# Designing a minibinder against GcvH

The target is the glycine cleavage system protein GcvH from Aliiroseovarius sp., or possibly one domain of it.

Target sequence: MTTYYSEEHEWITVEGDTATLGITQHAADQLGEIVFVEQRDQGDEFEKGEEIGVIESVKAASEIYAPLDCEVIEVNGTLEETPGALNESPEGDAWIYKIKLNDLSQLDDLMDLDGYKALIG

Starting binder, 89 residues: SEEVDREILRLAEIAADSSLPKGERKGAKRELIRLLKEHYTEEQVLEMSKLVSRYIVDPVSEEEKKEFMEKMREALKKAREEMERAARQ

In silico complex, binder last:
């Protein structure tokens, strides 16, 4: 399993042709107290760069973007009742989607952890 | 204001109405949160949004809807009184 990062502060952990997707701890910290998450549905398909969700905090809103071409295969249902889990465990229990990857070569455009750390300073 | 609170309560009732399509309920929930953010303090928004998240699930029973609406009315009244008190300072 390998974890990649986008410039839009998404992470994906890839195993084969599937991945788990969420936002980074940095993004969650920048948003503040998260109060609402708009999630798409199982079976929805997206191209790289398309909006696939919205996170609302008490002070801000942030779109979630598809880091690569994908299909949503599972939605984390606990975020509807407990959106604040994204503040506590955004890179663990508060994953947002499980996705199917349509073009694994697109991983070449994403960063590893060291690259992401350099991006956020 | 009293007009904003009435709109917030209207949206809350839609969001809690399991007889309505999920898309309409989700849209009402998002607009409800947006109005809270626009008109109340961050602390008040956090408190009221926790009520929304706790109750506005799929489905919501009629008993849960009644309880939610009562709690939302109380929370809005409390928040308005706090802001009016602060404005008199």
């Amino acid at each position: 399993m390998t974890t990649y990062y986008s410039e839009e502060h998404e992470w994906i952990t890839v195993e084969g042709d599937t991945a788990t997707l969420g936002i980074t701890q940095h993004a969650a910290d920048q948003l503040g107290e998260i109060v609402f998450v708009e999630q798409r549905d199982q079976g929805d398909e997206f191209e790289k760069g398309e909006e696939i969700g919205v996170i609302e905090s008490v002070k801000a809103a942030s779109e979630i973007y598809a880091p690569l071409d994908c299909e949503v295969i599972e939605v984390n249902g606990t975020l509807e009742e407990t959106p604040g889990a994204l503040n506590e465990s955004p890179e663990g229990d508060a994953w947002i989607y499980k996705i199917k990857l349509n073009d694994l070569s697109q991983l070449d455009d994403l960063m590893d952890l060291d690259g992401y750390k350099a991006l956020i300073g | 204001s009293e007009e904003v609170d009435r709109e917030i309560l209207r949206l809350a009732e839609i969001a809690a109405d399991s007889s309505l399509p999920k898309g309409e309920r989700k849209g009402a929930k998002r607009e409800l949160i947006r109005l809270l953010k626009e008109h109340y303090t961050e602390e008040q928004v956090l408190e009221m949004s926790k009520l929304v998240s706790r109750y506005i699930v799929d489905p919501v029973s009629e008993e849960e809807k009644k309880e939610f609406m009562e709690k939302m009315r109380e929370a809005l009244k409390k928040a308005r009184e706090e802001m009016e008190r602060a404005a008199r300072q």

The site combines acidic target residues (Glu33, Glu38, Asp41, Glu56, Glu80, Glu81) with nonpolar ones (Val35, Phe36, Val54, Val58, Pro83). The binder faces it mainly with helices 2 and 3. All structures here come from modelling, and all effects on binding are computed from them rather than measured.

Each design is made from the best one so far, called the reference, and compared with it. Target residues are always labelled as such, and all others belong to the binder.

## 1. Lys29Ala

Problem: Lys29, in helix 2, rests against target Phe36. Which direction does binding move with Lys29Ala?

Solution: Upward, by prediction, and this design becomes the reference. Ala29 still meets target Phe36, so the contacts do not explain the gain. Alanine may stabilize the helix while giving the ring enough nonpolar surface.

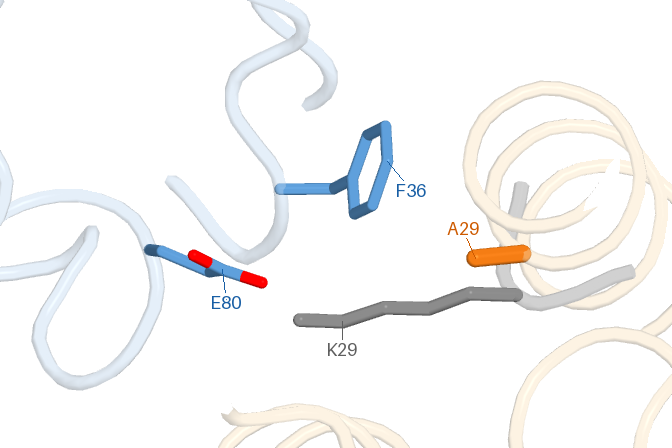
Lys29Ala is shown near target Phe36 and Glu80, with the old side chain gray, the new one orange and target residues blue. Dashes in these pictures mark polar contacts in a single prediction; the discussion ignores those that don't recur across predictions.

## 2. Lys37Leu and Ser53Arg

Problem: Lys37, in helix 2, forms a salt bridge with target Glu56 and hydrogen bonds to the backbone of target Ser57 and Ala60. Ser53, in helix 3, lies against target Glu81. Do Lys37Leu and Ser53Arg leave the target bound more firmly than the reference does?

Solution: No, far less firmly in the prediction, so the reference stays. Leu37 touches target Val58, Arg53 bonds to the backbone of target Val35 and meets target Pro83, and Ser49 loses target Val35. Leucine cannot replace the polar bonds of lysine, a likely cost, though the edits are not separated.

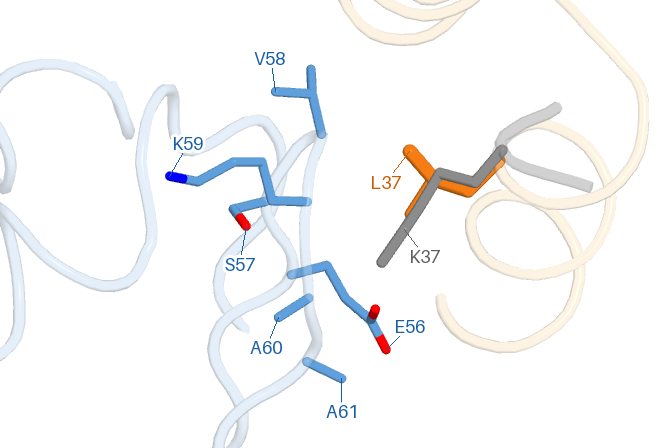
Lys37Leu is shown with target residues Glu56 through Ala61.

## 3. Lys26His, Arg30Ile and Leu46Asn

Problem: In helix 2, Lys26 bonds to the backbone of target Gln39 and pairs with target Asp41, while Arg30 lies on target Phe36 and Val54 and bridges to target Glu38 and Glu56. Leu46, in helix 3, touches target Glu33. Would Lys26His, Arg30Ile and Leu46Asn strengthen the grip?

Solution: No, the predicted grip weakens greatly, and the edits are dropped. The binder cannot be placed reliably, so its new contacts are unknown. Removing positive charge opposite an acidic surface is a plausible cause.

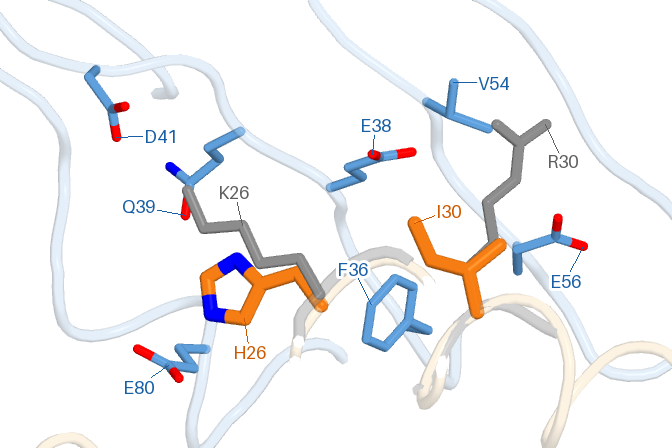
Arg30Ile and Lys26His are overlaid on the reference pose near target Phe36, Glu38, Asp41 and Glu56.

## 4. Lys37Ala, Glu42Asp and Ser53Lys

Problem: Lys37 bonds to target Glu56, Ser57 and Ala60. In helix 3, Glu42 leans on target Val58 and Ser53 on target Glu81. In what direction, if any, would Lys37Ala, Glu42Asp and Ser53Lys move binding?

Solution: Steeply downward, as computed, and the reference stands. No dependable bound arrangement emerges. Alanine has neither the reach nor the charge of Lys37, which may explain the loss, although the other edits could contribute.

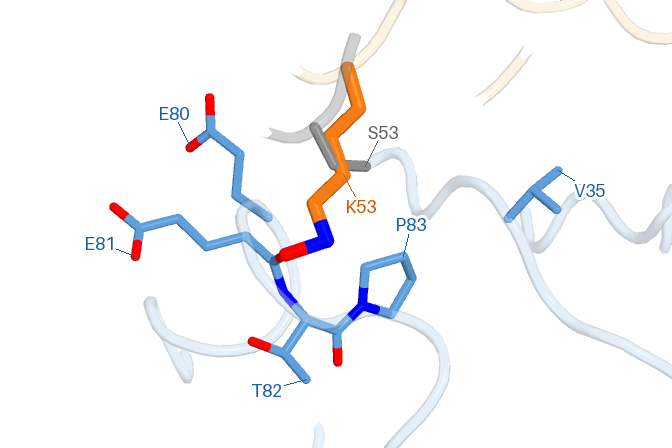
Ser53Lys is shown with target Val35, Glu81 and Pro83.

## 5. Lys26Ile and Ile56Pro

Problem: Lys26 bonds to target Gln39 and Asp41, while Ile56, in helix 3, only grazes target Glu80. What happens to binding with Lys26Ile and Ile56Pro?

Solution: It is predicted to fall sharply, and neither edit is kept. The binder's placement becomes uncertain. Isoleucine cannot form a salt bridge, and proline, lacking a backbone amide hydrogen, may distort the helix. Either could matter.

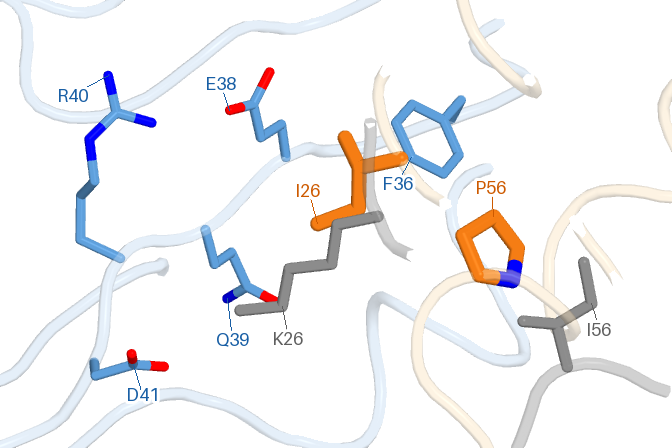
Lys26Ile and Ile56Pro are shown with target Phe36 and target residues Glu38 through Asp41.

## 6. Arg30Lys and Ser53Asn

Problem: Arg30 covers target Phe36 and Val54 and pairs with target Glu38 and Glu56. Ser53 touches target Glu81. Which direction does binding move with Arg30Lys and Ser53Asn?

Solution: Upward in the prediction, and both edits enter the reference. Lys30 keeps target Phe36 and the bridge to target Glu38. Asn53 hydrogen bonds to the backbone of target Val35 and sits against target Glu81 and Pro83. Elsewhere, Arg34 reaches target Glu56 and Lys26 loses its bond to target Gln39. The asparagine amide, reaching farther than a serine hydroxyl, may supply the gain, but neither edit is tested alone.

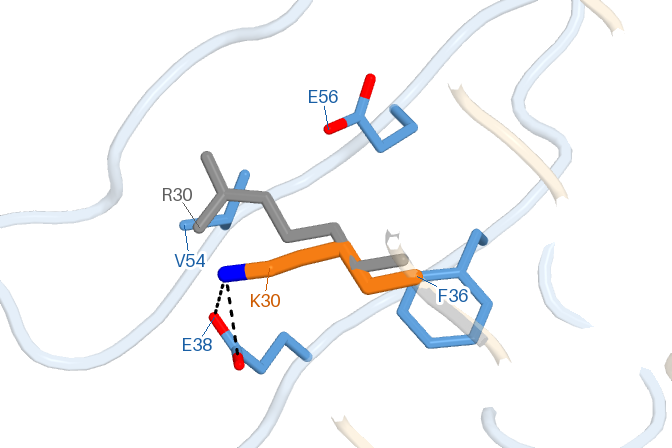
Arg30Lys is shown with target Phe36, Glu38, Val54 and Glu56.

## 7. Arg54Lys

Problem: Arg54, in helix 3, just brushes target Glu81. Does Arg54Lys leave the target bound more firmly than the reference does?

Solution: No, about as firmly by prediction, so the reference is unchanged. Lys54 makes the same faint contact, and Lys26 regains its backbone bond to target Gln39. Exchanging positive side chains at the rim probably changes little.

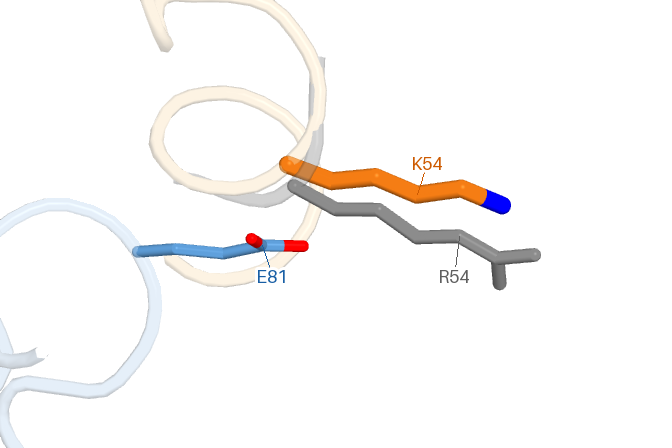
Arg54Lys is shown beside target Glu81.

## 8. Lys26Arg, Leu46Val and Val57Ala

Problem: Lys26 pairs with target Asp41, Leu46 meets target Glu33, and Val57, in a loop, rests on target Glu81. Would Lys26Arg, Leu46Val and Val57Ala strengthen the grip?

Solution: Yes, predicted binding strengthens, making this the reference. Arg26 keeps the salt bridge and adds a bond to the backbone of target Gln39. Val46 still meets target Glu33, while Ala57 only skims target Glu80. Arginine's branched tip can serve several partners, and the smaller side chains may ease the fit, but the credit belongs to the set.

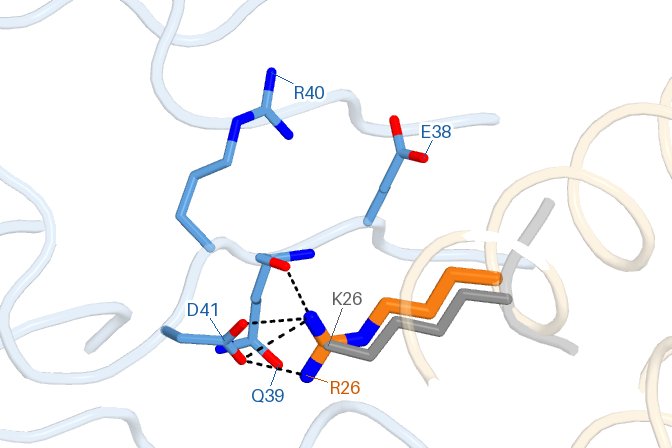
Lys26Arg is shown with target Glu38, Gln39, Arg40 and Asp41.

## 9. Asn53Ser and Ile56Val

Problem: Asn53 bonds to the backbone of target Val35 and touches target Glu81 and Pro83. Ile56 grazes target Phe36 and Glu80. In what direction, if any, would Asn53Ser and Ile56Val move binding?

Solution: Downward, as modelled, so the reference holds. Ser53 retains only target Glu81, and Val56 brushes target Glu80. Since position 56 is peripheral, the lost backbone bond and packing at 53 are the likelier cause.

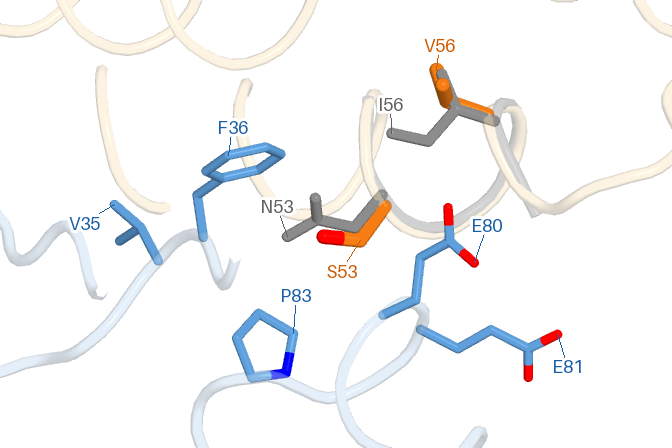
Asn53Ser and Ile56Val are shown with target Val35, Phe36, Glu80, Glu81 and Pro83.

## 10. Lys37Asn

Problem: Lys37 pairs with target Glu56 and bonds to the backbone of target Ser57 and Ala60. What happens to binding with Lys37Asn?

Solution: It is expected to go down, and Lys37 stays. Asn37 keeps only the bond to target Ser57, while Val45 gains contact with target Val58. A short, neutral amide apparently cannot replace a long, charged side chain that engages an acid and backbone carbonyls together.

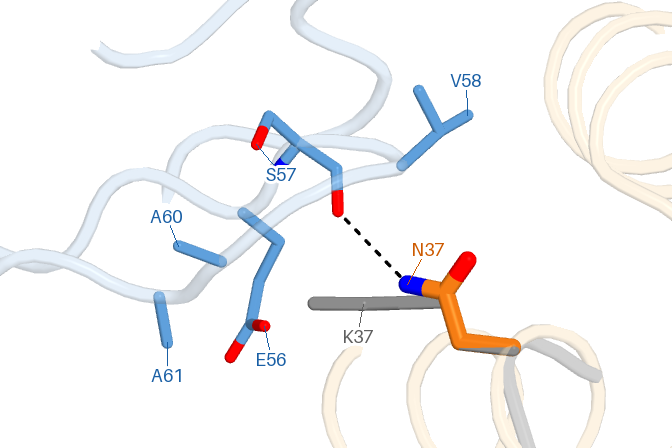
Lys37Asn is shown with target Glu56, Ser57, Val58 and Ala60.

## 11. Lys30Arg, Glu38Lys and Glu43Asp

Problem: Lys30 lies against target Phe36, Glu38 and Val54, forming a salt bridge with the glutamate. The binder's own Glu38 (helix 2) and Glu43 (helix 3) have no lasting target contact. Which direction does binding move with Lys30Arg, Glu38Lys and Glu43Asp?

Solution: Nowhere; predicted binding stays about flat, and the reference remains. Arg30 keeps the nonpolar contacts and bridges to target Glu56 as well as target Glu38, while Lys38 and Asp43 remain unengaged. Either long, positive side chain seems to serve at 30.

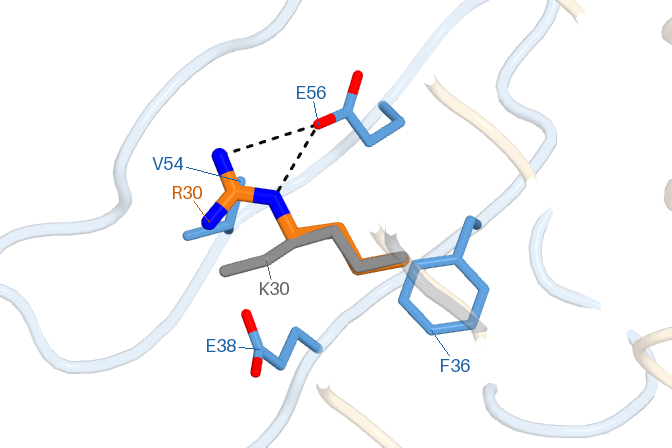
Lys30Arg is shown with target Phe36, Glu38, Val54 and Glu56.

## 12. Arg26Ala, Arg34Lys and Val46Ile

Problem: Arg26 bonds to target Gln39 and Asp41. Arg34, in helix 2, lies against target Glu56 in a salt bridge, and Val46 touches target Glu33. Do Arg26Ala, Arg34Lys and Val46Ile leave the target bound more firmly?

Solution: No, less firmly by prediction, and the edits are discarded. Ala26 merely grazes target Phe36, and Lys34 hardly reaches target Glu56. Ile46 keeps target Glu33 and, along with Val45, gains target Val58. The lost salt bridges may outweigh that added packing, though their separate costs are unknown.

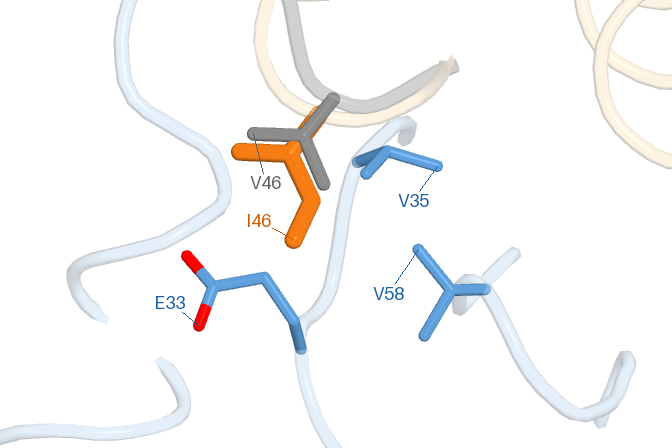
Val46Ile is shown with target Glu33, Val35 and Val58.

## 13. Ile33Val

Problem: Ile33, in helix 2, presses against target Phe36. Would Ile33Val strengthen the grip?

Solution: No, computed binding stays roughly where it was, and the reference keeps Ile33. Val33 meets the same ring, suggesting that a slightly smaller branched, nonpolar side chain is enough.

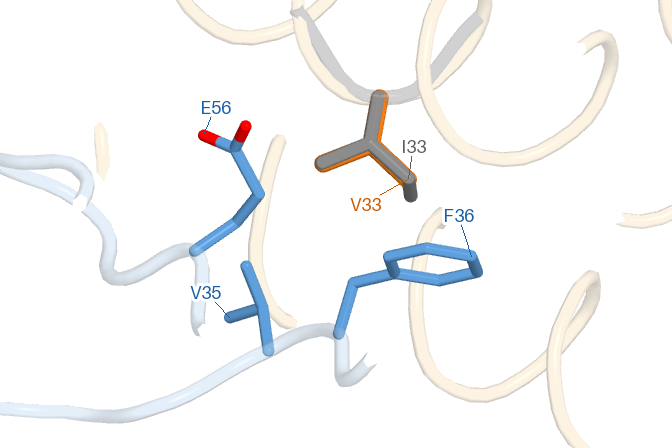
Ile33Val is shown with target Val35, Phe36 and Glu56.

## 14. Arg54Lys and Ile56Ser

Problem: Arg54 lightly contacts target Glu81, as Ile56 does target Phe36 and Glu80. In what direction, if any, would Arg54Lys and Ile56Ser move binding?

Solution: In no clear direction, by prediction, so the reference stands. Lys54 still brushes target Glu81, and Ser56 has no persistent contact. Arg26 trades its bonds to target Gln39 and Asp41 for contact with target Phe36 and Glu80. Lys37 gains target Val58, and Lys30 loses its packing against target Glu38. This edge of the interface appears to tolerate rearrangement.

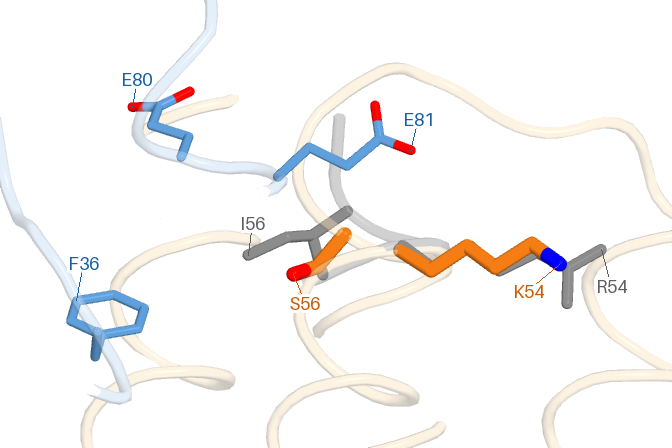
Ile56Ser and Arg54Lys are shown with target Phe36, Glu80 and Glu81.

## 15. Lys30Tyr, Ile33Phe and Glu42Trp

Problem: Lys30 pairs with target Glu38 and touches target Phe36 and Val54. Ile33 also meets target Phe36, and Glu42 meets target Val58. What happens to binding with Lys30Tyr, Ile33Phe and Glu42Trp?

Solution: It is predicted to drop a long way, and no edit carries forward. The modelled complex is too uncertain to assign contacts. The bulky rings may crowd the interface, and tyrosine removes a positive charge, but no single edit can be blamed.

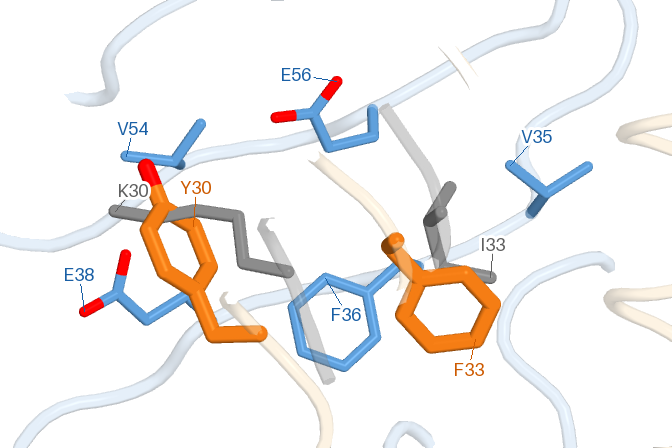
Lys30Tyr and Ile33Phe are shown with target Phe36, Glu38, Val54 and Glu56.

## 16. Arg26Leu and Arg54Tyr

Problem: Arg26 bonds to the backbone of target Gln39 and pairs with target Asp41, while Arg54 skims target Glu81. Which direction does binding move with Arg26Leu and Arg54Tyr?

Solution: Nowhere much, as computed, and the reference is retained. Leu26 grazes target Phe36, Glu38 and Gln39, Tyr54 brushes target Glu81, and Lys30 gains contact with target Glu56. The polar bonds at 26 thus seem dispensable here, hinting that the loss in design 12 involves more than those bonds.

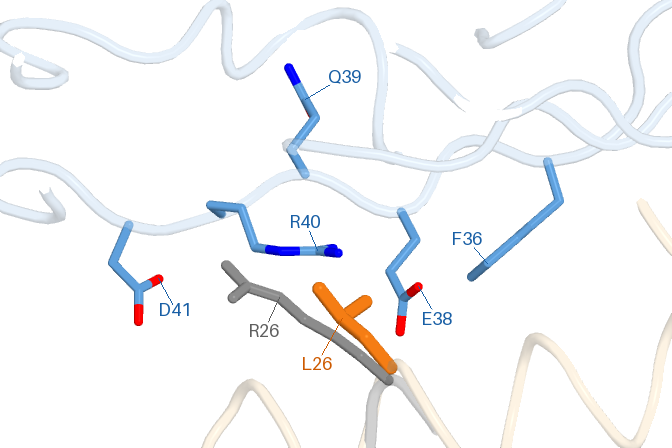
Arg26Leu is shown with target Phe36, Glu38, Gln39 and Asp41.

## 17. Gly27Glu and Glu42Asp

Problem: Gly27, in helix 2, scarcely reaches target Glu38, and Glu42 rests on target Val58. Do Gly27Glu and Glu42Asp leave the target bound more firmly?

Solution: No, about as firmly in the prediction, so neither is adopted. Asp42 keeps target Val58, and Lys37 settles against target Ser57 and Val58. Glu27 brings its negative charge close to target Glu38, but any repulsion seems small or offset.

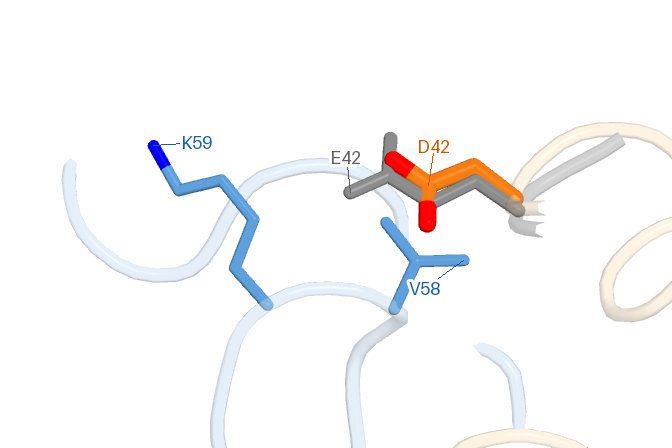
Glu42Asp is shown with target Val58 and Lys59.

## 18. Lys37Tyr

Problem: Lys37 links target Glu56 with the backbone of target Ser57 and Ala60. Would Lys37Tyr strengthen the grip?

Solution: No, the predicted grip is far weaker, and the reference stays. This edit alone leaves the binder without a trustworthy placement. A bulky, neutral ring probably fits poorly where the lysine's charged tip sits among oxygen atoms.

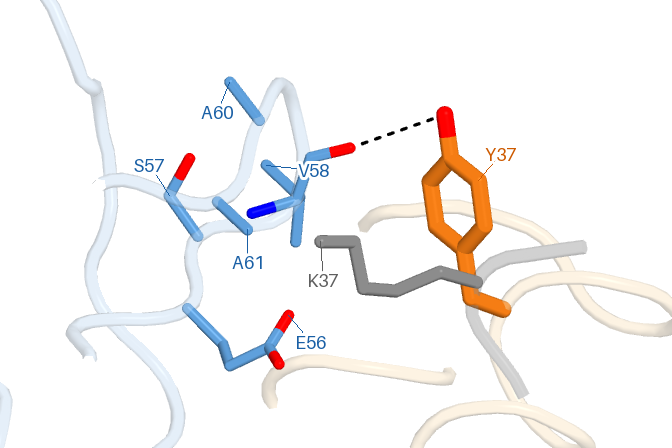
Lys37Tyr is shown with target Glu56, Ser57, Val58 and Ala60.

## 19. Ile33Asn and Glu42Arg

Problem: Ile33 sits against target Phe36, and Glu42 against target Val58. In what direction, if any, would Ile33Asn and Glu42Arg move binding?

Solution: Far downward, by prediction, and both edits are rejected. New contacts cannot be read with confidence. Asparagine is a poor partner for a nonpolar ring, and Arg42 might be repelled by target Lys59, so either edit could be responsible.

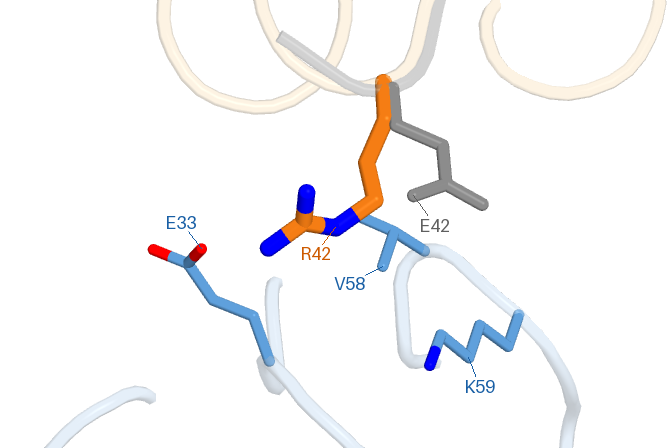
Glu42Arg is overlaid on the reference pose near target Glu33, Val58 and Lys59.

## What this target wants

The best overall is design 8, carrying Lys26Arg, Lys29Ala, Arg30Lys, Leu46Val, Ser53Asn and Val57Ala. Its interface is modelled with confidence, and it is predicted to bind far better than the start.

Final sequence: SEEVDREILRLAEIAADSSLPKGERRGAAKELIRLLKEHYTEEQVVEMSKLVNRYIADPVSEEEKKEFMEKMREALKKAREEMERAARQ

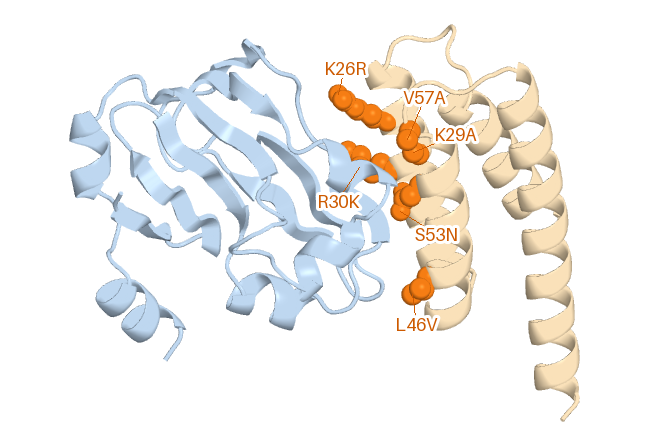
The whole final complex is shown with the target pale blue, the binder pale orange and side chains that differ from the start as orange spheres.

The predictions favor a positively charged helix 2 facing the target's acids. The clearest case is Lys37, which engages target Glu56 and the neighboring backbone: every design replacing it fares worse. Position 30 accepts lysine or arginine against target Glu38, and Arg34 may help at target Glu56. Arg26 reaches target Gln39 and Asp41 but appears replaceable.

Around target Phe36, the predictions favor modest nonpolar side chains, with alanine at 29 and isoleucine or valine at 33. On helix 3 they favor asparagine at 53, bonded to the backbone of target Val35, although that evidence comes from paired edits. Glutamate or aspartate at 42, Val46 and Ser49 complete the contact with target Val58, Glu33 and Val35, respectively. Positions 54 and 56 tolerate some variety.

Above all, the predictions argue against replacing Lys37. With less certainty, because the edits come in groups, they also disfavor removing the charge at 30, making 33 polar, placing arginine at 42, crowding the interface with aromatic rings and putting proline at 56.